Scientist: The target's only cysteine sits in a loop, just ahead of a proline. The protein is preprotein translocase subunit TatB from a Nitrososphaerota archaeon, and the design is a 73-residue minibinder.

The target sequence is: MSKEIEISNEEITELETNSSSIDMEGEVCPYPQIIAREELKKIEPGGIVIIKTDHVMATKAVPQSVIEEISKYGIWKSGAGQYKIVLWKKSK

The starting binder is: SNDYEDRRFLIRFYYGARRFLPRNYGKLKKRDRKDVRYYIFILKRAIRQKDYDMGLFLAREFINMFRELIEQQ

A model of the two together, with the target as the first chain:
């Protein structure tokens, strides 16, 4: 079952106001996946991890790598080759 | 999980990954070639450090990222 949701420009702005983001631009895989895994361990249940990347493969690989730890995720695209991967940690 | 079995699996996987790069070089985008080289490096390090949880995570991620090419083999 897909856990992917759409994220609007307004939504990503609000999410980044309330949550820190991790800059992984320029990084090769699997480093973003490793960071996502470690950050999800650190935050509270129901919390959010946001990863910035310019690597389109990471937008598929990161959510899949942690799919059992998240309730949903979204990919925001700037249109200029930048992506933001938003991961919602399961509440329980 | 059995450390002996995990180590055996990861060593075999590491050599498979080393063969994957030259077999698929022309089919891989430039960025993907960098990813594969990095995977090979950190998988070797995980095995050397006996961090088999990380090793198994890395192996699953390699398969997920390159599934189409692996299935063509």
């Amino acid at each position: 079952m897909s856990k992917e949701i759409e994220i609007s420009n307004e939504e990503i702005t609000e999410l980044e106001t309330n949550s820190s983001s991790i800059d992984m631009e320029g990084e090769v895989c699997p480093y973003p996946q490793i960071i996502a895994r470690e950050e999800l361990k650190k935050i509270e249940p129901g919390g959010i991890v946001i990863i910035k990347t310019d690597h389109v493969m990471a937008t598929k690989a990161v959510p899949q790598s942690v799919i059992e730890e998240i309730s949903k995720y979204g990919i925001w695209k700037s249109g200029a080759g930048q992506y933001k991967i938003v991961l919602w940690k399961k509440s329980k | 999980s059995n450390d002996y079995e995990d180590r055996r699996f990861l060593i075999r996987f590491y050599y498979g990954a080393r063969r994957f790069l030259p077999r698929n070089y022309g089919k891989l985008k430039k960025r993907d070639r960098k990813d594969v080289r990095y995977y090979i490096f950190i998988l070797k390090r995980a095995i050397r450090q006996k961090d088999y949880d990380m090793g198994l995570f890395l192996a699953r991620e390699f398969i997920n990222m390159f599934r189409e090419l692996i299935e063509q083999q």

Colleague: None of these binders has been made or assayed; the structures and binding effects are all predictions.

Scientist: Could the binder mutation R60→E boost binding?

Colleague: No, it is predicted to reduce it. This reverses a charge on helix 3, but neither version can be placed reliably on the target, so contacts offer no explanation.

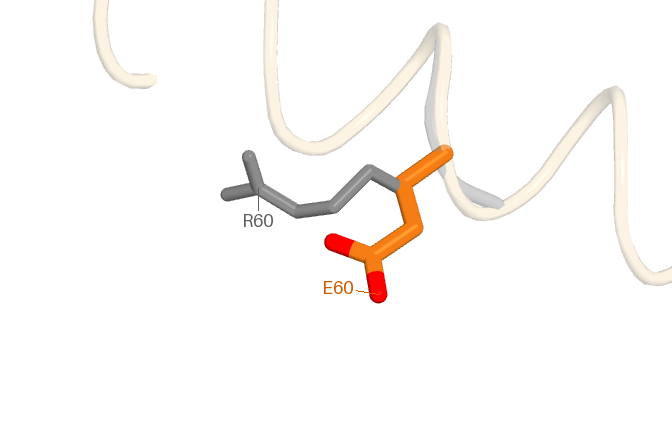
R60→E, with the old binder laid onto the new pose, the old side chain gray and the new one orange; target residues, blue in other close-ups, are too distant to appear. Here and below, any dashes link polar atoms that lie close in one sampled model; a bond that most other predictions lack is treated as absent in the text.

Scientist: Is M54→W likely to hurt the interaction?

Colleague: Yes, the prediction is that it hurts. A bulky ring replaces a flexible side chain on helix 3, and the binder's placement stays uncertain.

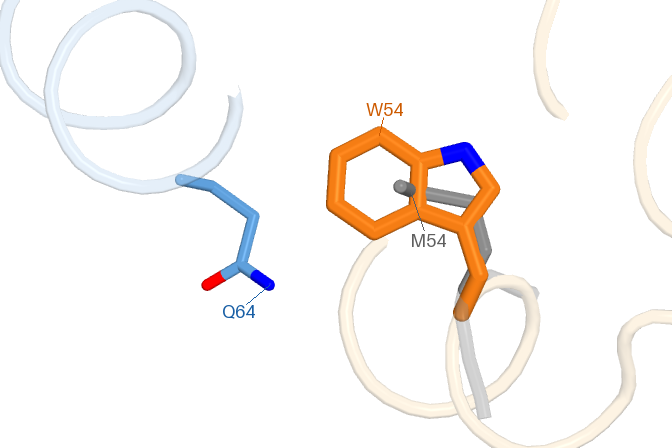
M54→W near target Q64, with the old binder laid onto the new pose.

Scientist: Does binding survive L58→Y/F66→R intact?

Colleague: No, predicted binding weakens. With both helix 3 mutations made together and no dependable structure of the complex, neither can be singled out.

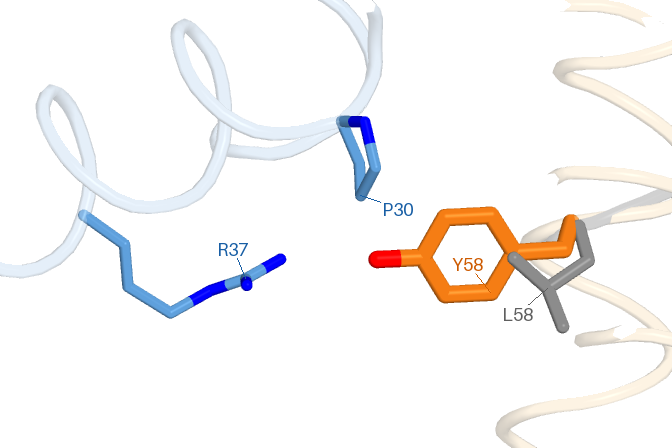
L58→Y with target P30 and R37, the old binder laid onto the new pose.

Scientist: I wonder whether R31→V makes it a weaker binder.

Colleague: Yes, weaker as modelled. Helix 2 loses a long, positive side chain, but the docking is too uncertain to say why that matters. The start remains the working design.

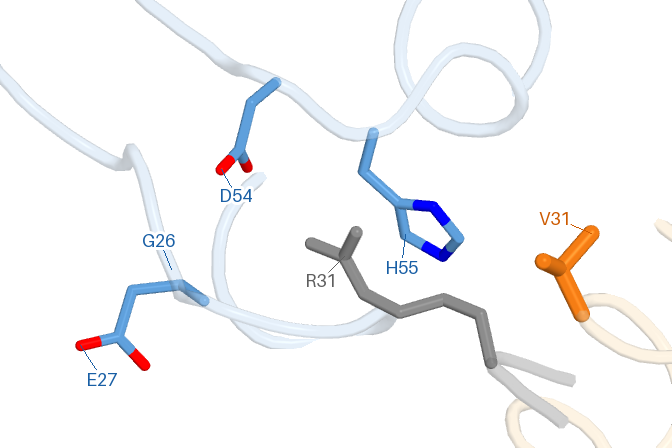
R31→V with target G26, E27, D54 and H55.

Scientist: Is it true that the E61→N variant binds more poorly?

Colleague: No, it is predicted to bind more strongly, and it becomes the working design. The binder now takes a defined position, with N61 on helix 3 against target Q33 and S65. A short, neutral amide may suit those uncharged polar neighbours better than a longer acid.

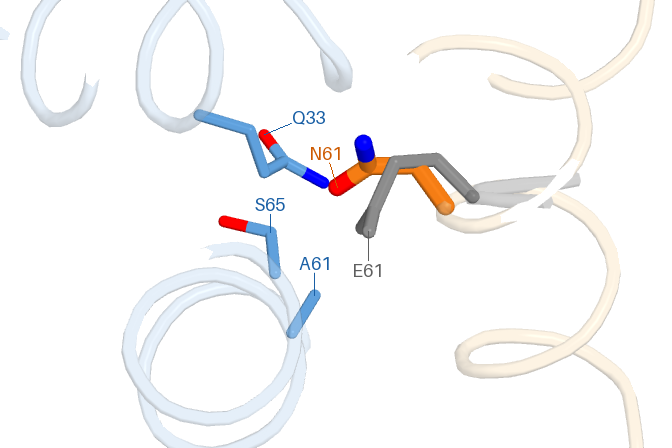
E61→N with target Q33, A61 and S65.

Scientist: Could D35→S boost binding?

Colleague: Yes, the predicted gain is large, and the mutation is kept. On helix 2, D35 touches and hydrogen-bonds to both target C29 and H55. Serine retains only the bond to the C29 backbone. Binder R31 also trades its bonds to target E27 and D54 for contact with V28, and binder D53 loses its salt bridge to target R37. My inference is that keeping the backbone bond without burying a charge outweighs those losses.

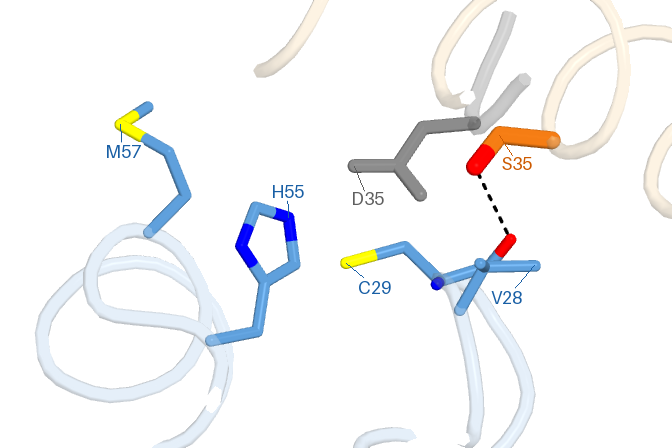
D35→S with target V28, C29, H55 and M57.

Scientist: Is N61→Q likely to hurt?

Colleague: Yes, computed binding falls sharply. Either amide touches target S65, while binder N64 loses target Q64 and binder S35 gains contact with target V28. Glutamine is as long as the original glutamate, so length may matter here even without charge.

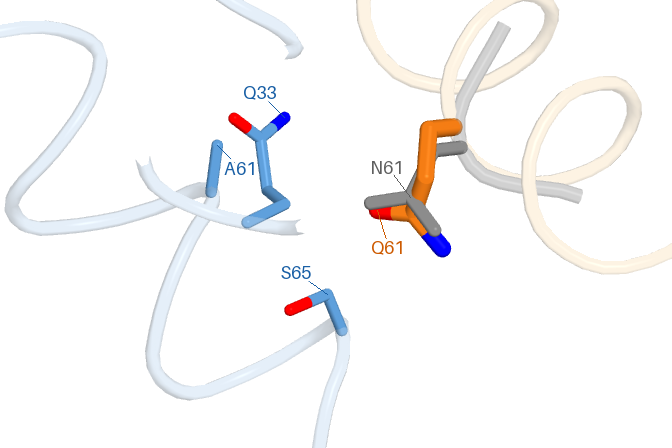
N61→Q with target Q33, A61 and S65.

Scientist: Does binding come through Y38→F intact?

Colleague: No, it is predicted to weaken. Without its hydroxyl, this helix 2 ring still meets target Y31 but exchanges target V28 for P30. The tyrosine shows no hydrogen bond to the target, so the cause is unclear.

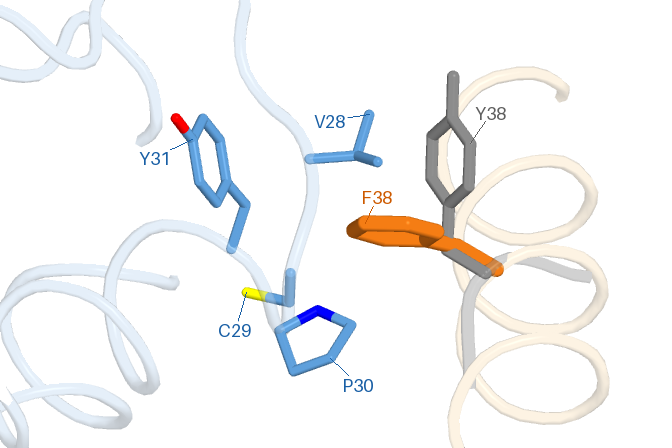
Y38→F with target V28, C29, P30 and Y31.

Scientist: Does F57→G make a weaker binder?

Colleague: Yes, far weaker in the prediction. From helix 3, F57 lies across target Q33, I34, R37 and S65. Glycine removes that cover and may loosen the helix, and the binder no longer docks reliably.

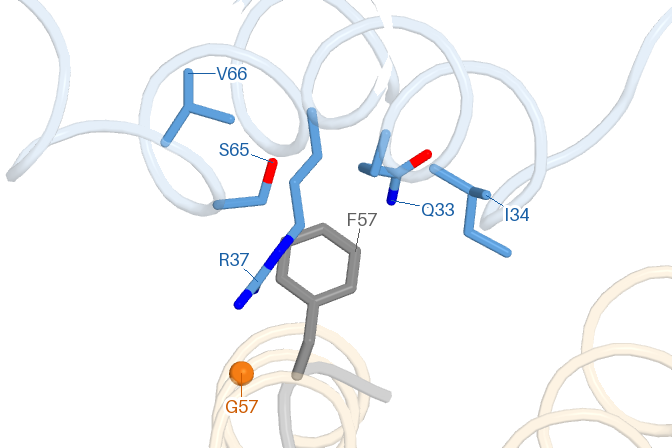
F57→G with target Q33, I34, R37, S65 and V66.

Scientist: Is it true that L58→R binds more poorly than the working design?

Colleague: Yes, it is expected to bind much more poorly. L58 on helix 3 rests against target P30 and I34, whereas the arginine variant has no clear placement. That nonpolar patch probably accommodates a long, charged side chain badly.

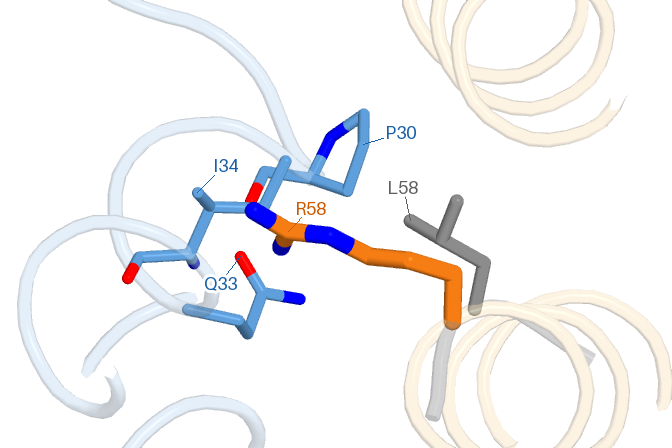
L58→R with target P30, Q33 and I34, the variant laid onto the earlier design's pose.

Scientist: Could S35→V/I42→F strengthen binding?

Colleague: No, predicted binding drops steeply. Valine touches target V28, C29 and M57 but cannot make serine's hydrogen bond. F42 on helix 2 meets target Y31 and I34, as isoleucine does. Binder R31 and Y38 gain hydrogen bonds to target D54 and E27 respectively, and binder M65 loses target C29. The missing serine bond is a plausible cause, but this trial doesn't separate the mutations.

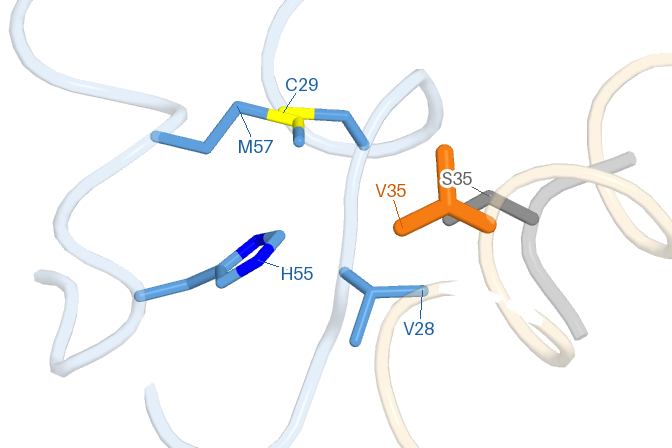
S35→V with target V28, C29, H55 and M57.

Scientist: Would F57→N hurt the interaction?

Colleague: No, predicted binding stays about the same, and the working design keeps F57. Asparagine still touches target R37 and swaps the ring's other contacts for a hydrogen bond to the target's S65 backbone. Binder M54, N61 and M65 lose contacts, while binder R31 gains hydrogen bonds to the backbone of target E27 and D54, plus a salt bridge to D54. The polar gains may offset the lost packing.

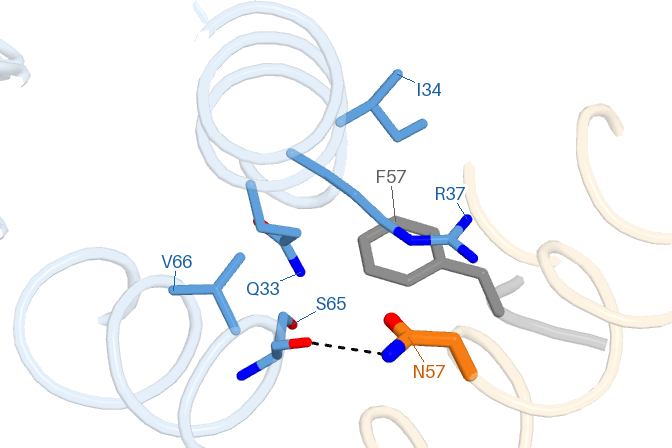
F57→N with target Q33, I34, R37, S65 and V66.

Scientist: Does binding survive S35→I intact?

Colleague: No, modelled binding weakens greatly, and the binder's position becomes uncertain. Isoleucine has no hydroxyl for the target's C29 backbone, and its branched bulk probably crowds the loop.

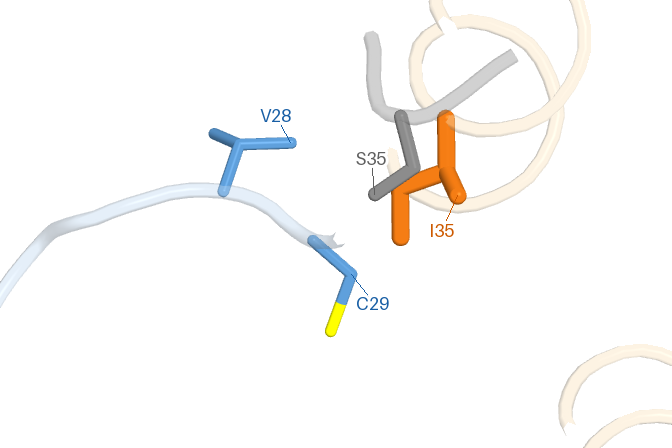
S35→I with target V28 and C29.

Scientist: I wonder whether Y38→A/I42→L makes it a weaker binder.

Colleague: Not weaker; it is predicted to be stronger, and both mutations join the working design. A38 keeps contact with target Y31 and gives up V28. L42 also keeps target Y31, shifting from I34 to P30, and binder R31 regains its salt bridge to target D54. Helix 2 may fit the loop better, though neither mutation can be credited alone.

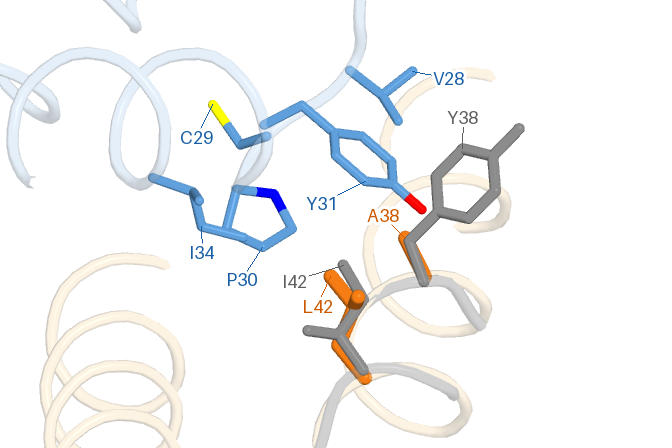
Y38→A/I42→L with target V28, C29, P30, Y31 and I34.

Scientist: Is it true that the F57→Q variant binds more poorly?

Colleague: Yes, far more poorly by the prediction. Glutamine replaces the ring's broad contact with a hydrogen bond to target R37, and binder M54 loses target I34. Unlike asparagine in the earlier design, it brings no backbone bond or gains elsewhere, so the lost packing may go largely uncompensated.

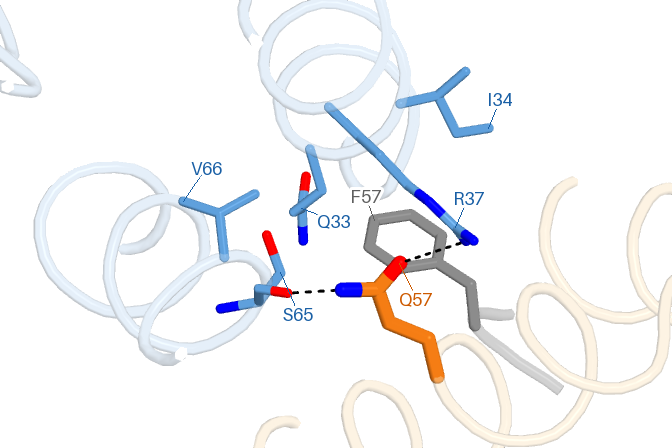
F57→Q with target Q33, I34, R37, S65 and V66.

Scientist: Could S35→L boost binding?

Colleague: No, a large loss is predicted, with no settled binding position. Leucine branches farther out than isoleucine but likewise cannot replace serine's bond to target C29. That suggests trouble with nonpolar bulk wherever it branches.

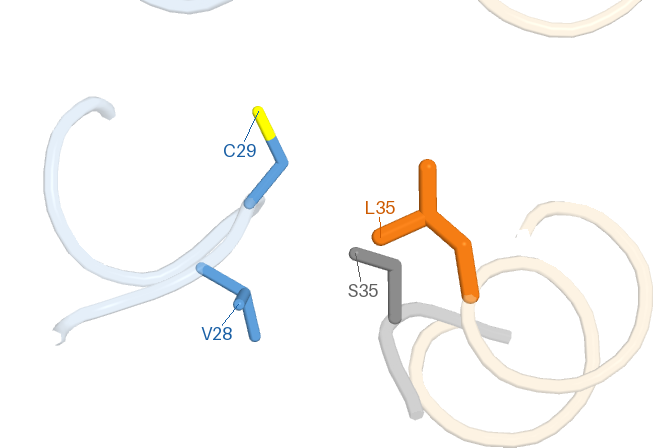
S35→L with target V28 and C29.

Scientist: Is R31→Y likely to hurt?

Colleague: No, the computed interaction is about level, and R31 stays. Arginine bonds to the target's E27 backbone, pairs with its D54 and touches its H55. Tyrosine lies against target V28 and H55, so ring packing may substitute for the polar bonds.

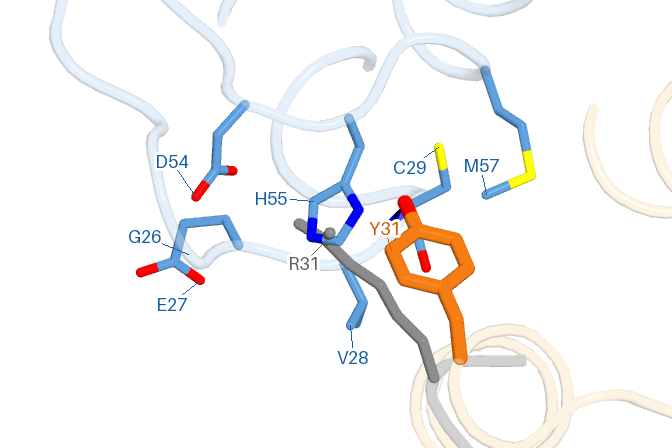
R31→Y with target residues including E27, V28, D54 and H55.

Scientist: Does binding stay intact with L58→I?

Colleague: No, it weakens in the prediction. Leucine reaches target P30 and I34, while isoleucine makes no consistent contact, perhaps because it branches nearer the backbone. Binder Y39 gains target C29 as binder M65 loses it, and binder N61 picks up target Q33, apparently without making up the difference.

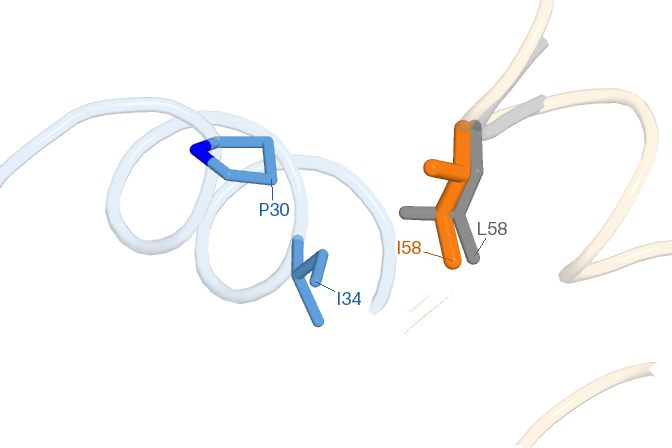
L58→I with target P30 and I34.

Scientist: Does M54→D make a weaker binder?

Colleague: Yes, a much weaker one as modelled. Methionine covers target I34, while aspartate forms a salt bridge with target R37. Binder Y39 gains contact with target C29 and a hydrogen bond to Q33, binder L69 reaches target M57, and binder M65 loses target C29. The new contacts probably fail to repay the cost of putting a charge beside nonpolar I34.

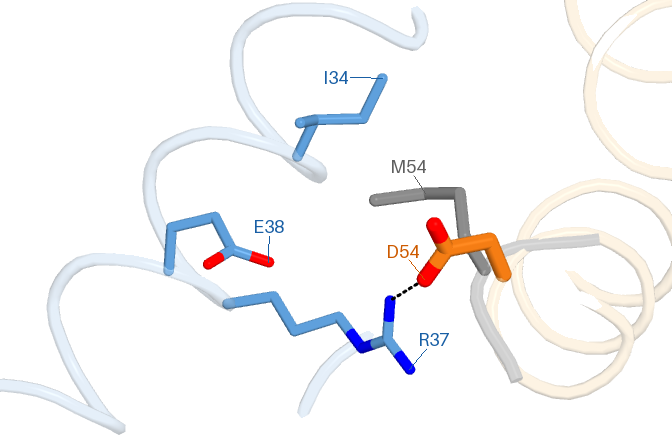
M54→D with target I34, R37 and E38.

Scientist: Which design comes out best overall?

Colleague: The one carrying D35→S/Y38→A/I42→L/E61→N. It has a confidently modelled interface and is predicted to bind far better than the start.

Its sequence is: SNDYEDRRFLIRFYYGARRFLPRNYGKLKKRDRKSVRAYIFLLKRAIRQKDYDMGLFLARNFINMFRELIEQQ

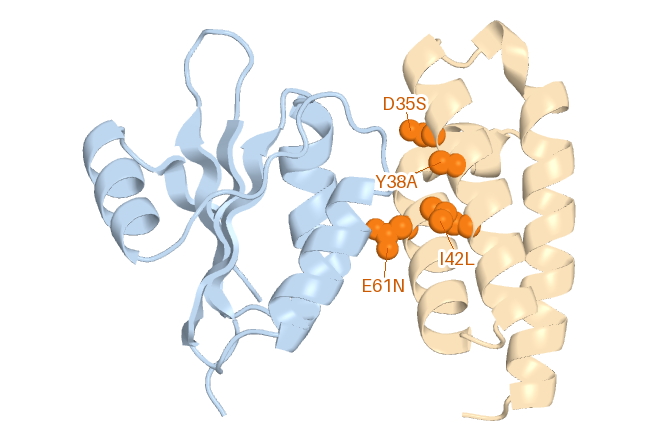
The whole final complex, with the target pale blue, the binder pale orange and side chains that differ from the start as orange spheres.

Scientist: So what does this target want from a binder?

Colleague: On helix 2, the predictions favor a small, neutral hydrogen-bonding residue at 35, with serine meeting the target's C29 backbone better than acidic or bulky nonpolar alternatives. They favor A38 and L42 as a pair, which together with Y39 cover target P30 and Y31. Binder position 31 accepts arginine or tyrosine beside target H55.

On helix 3, they favor nonpolar M54 against target I34, and leucine's particular shape at 58 against target P30 and I34. Position 57 suits phenylalanine's broad packing or, in the design where it is tried, asparagine's backbone bond. Position 61 prefers short, neutral asparagine beside target S65, while binder N64 and M65 complete the interface at target Q64 and C29. The predictions argue against aspartate at 54, glycine or glutamine at 57, arginine or isoleucine at 58, and the longer glutamate or glutamine at 61.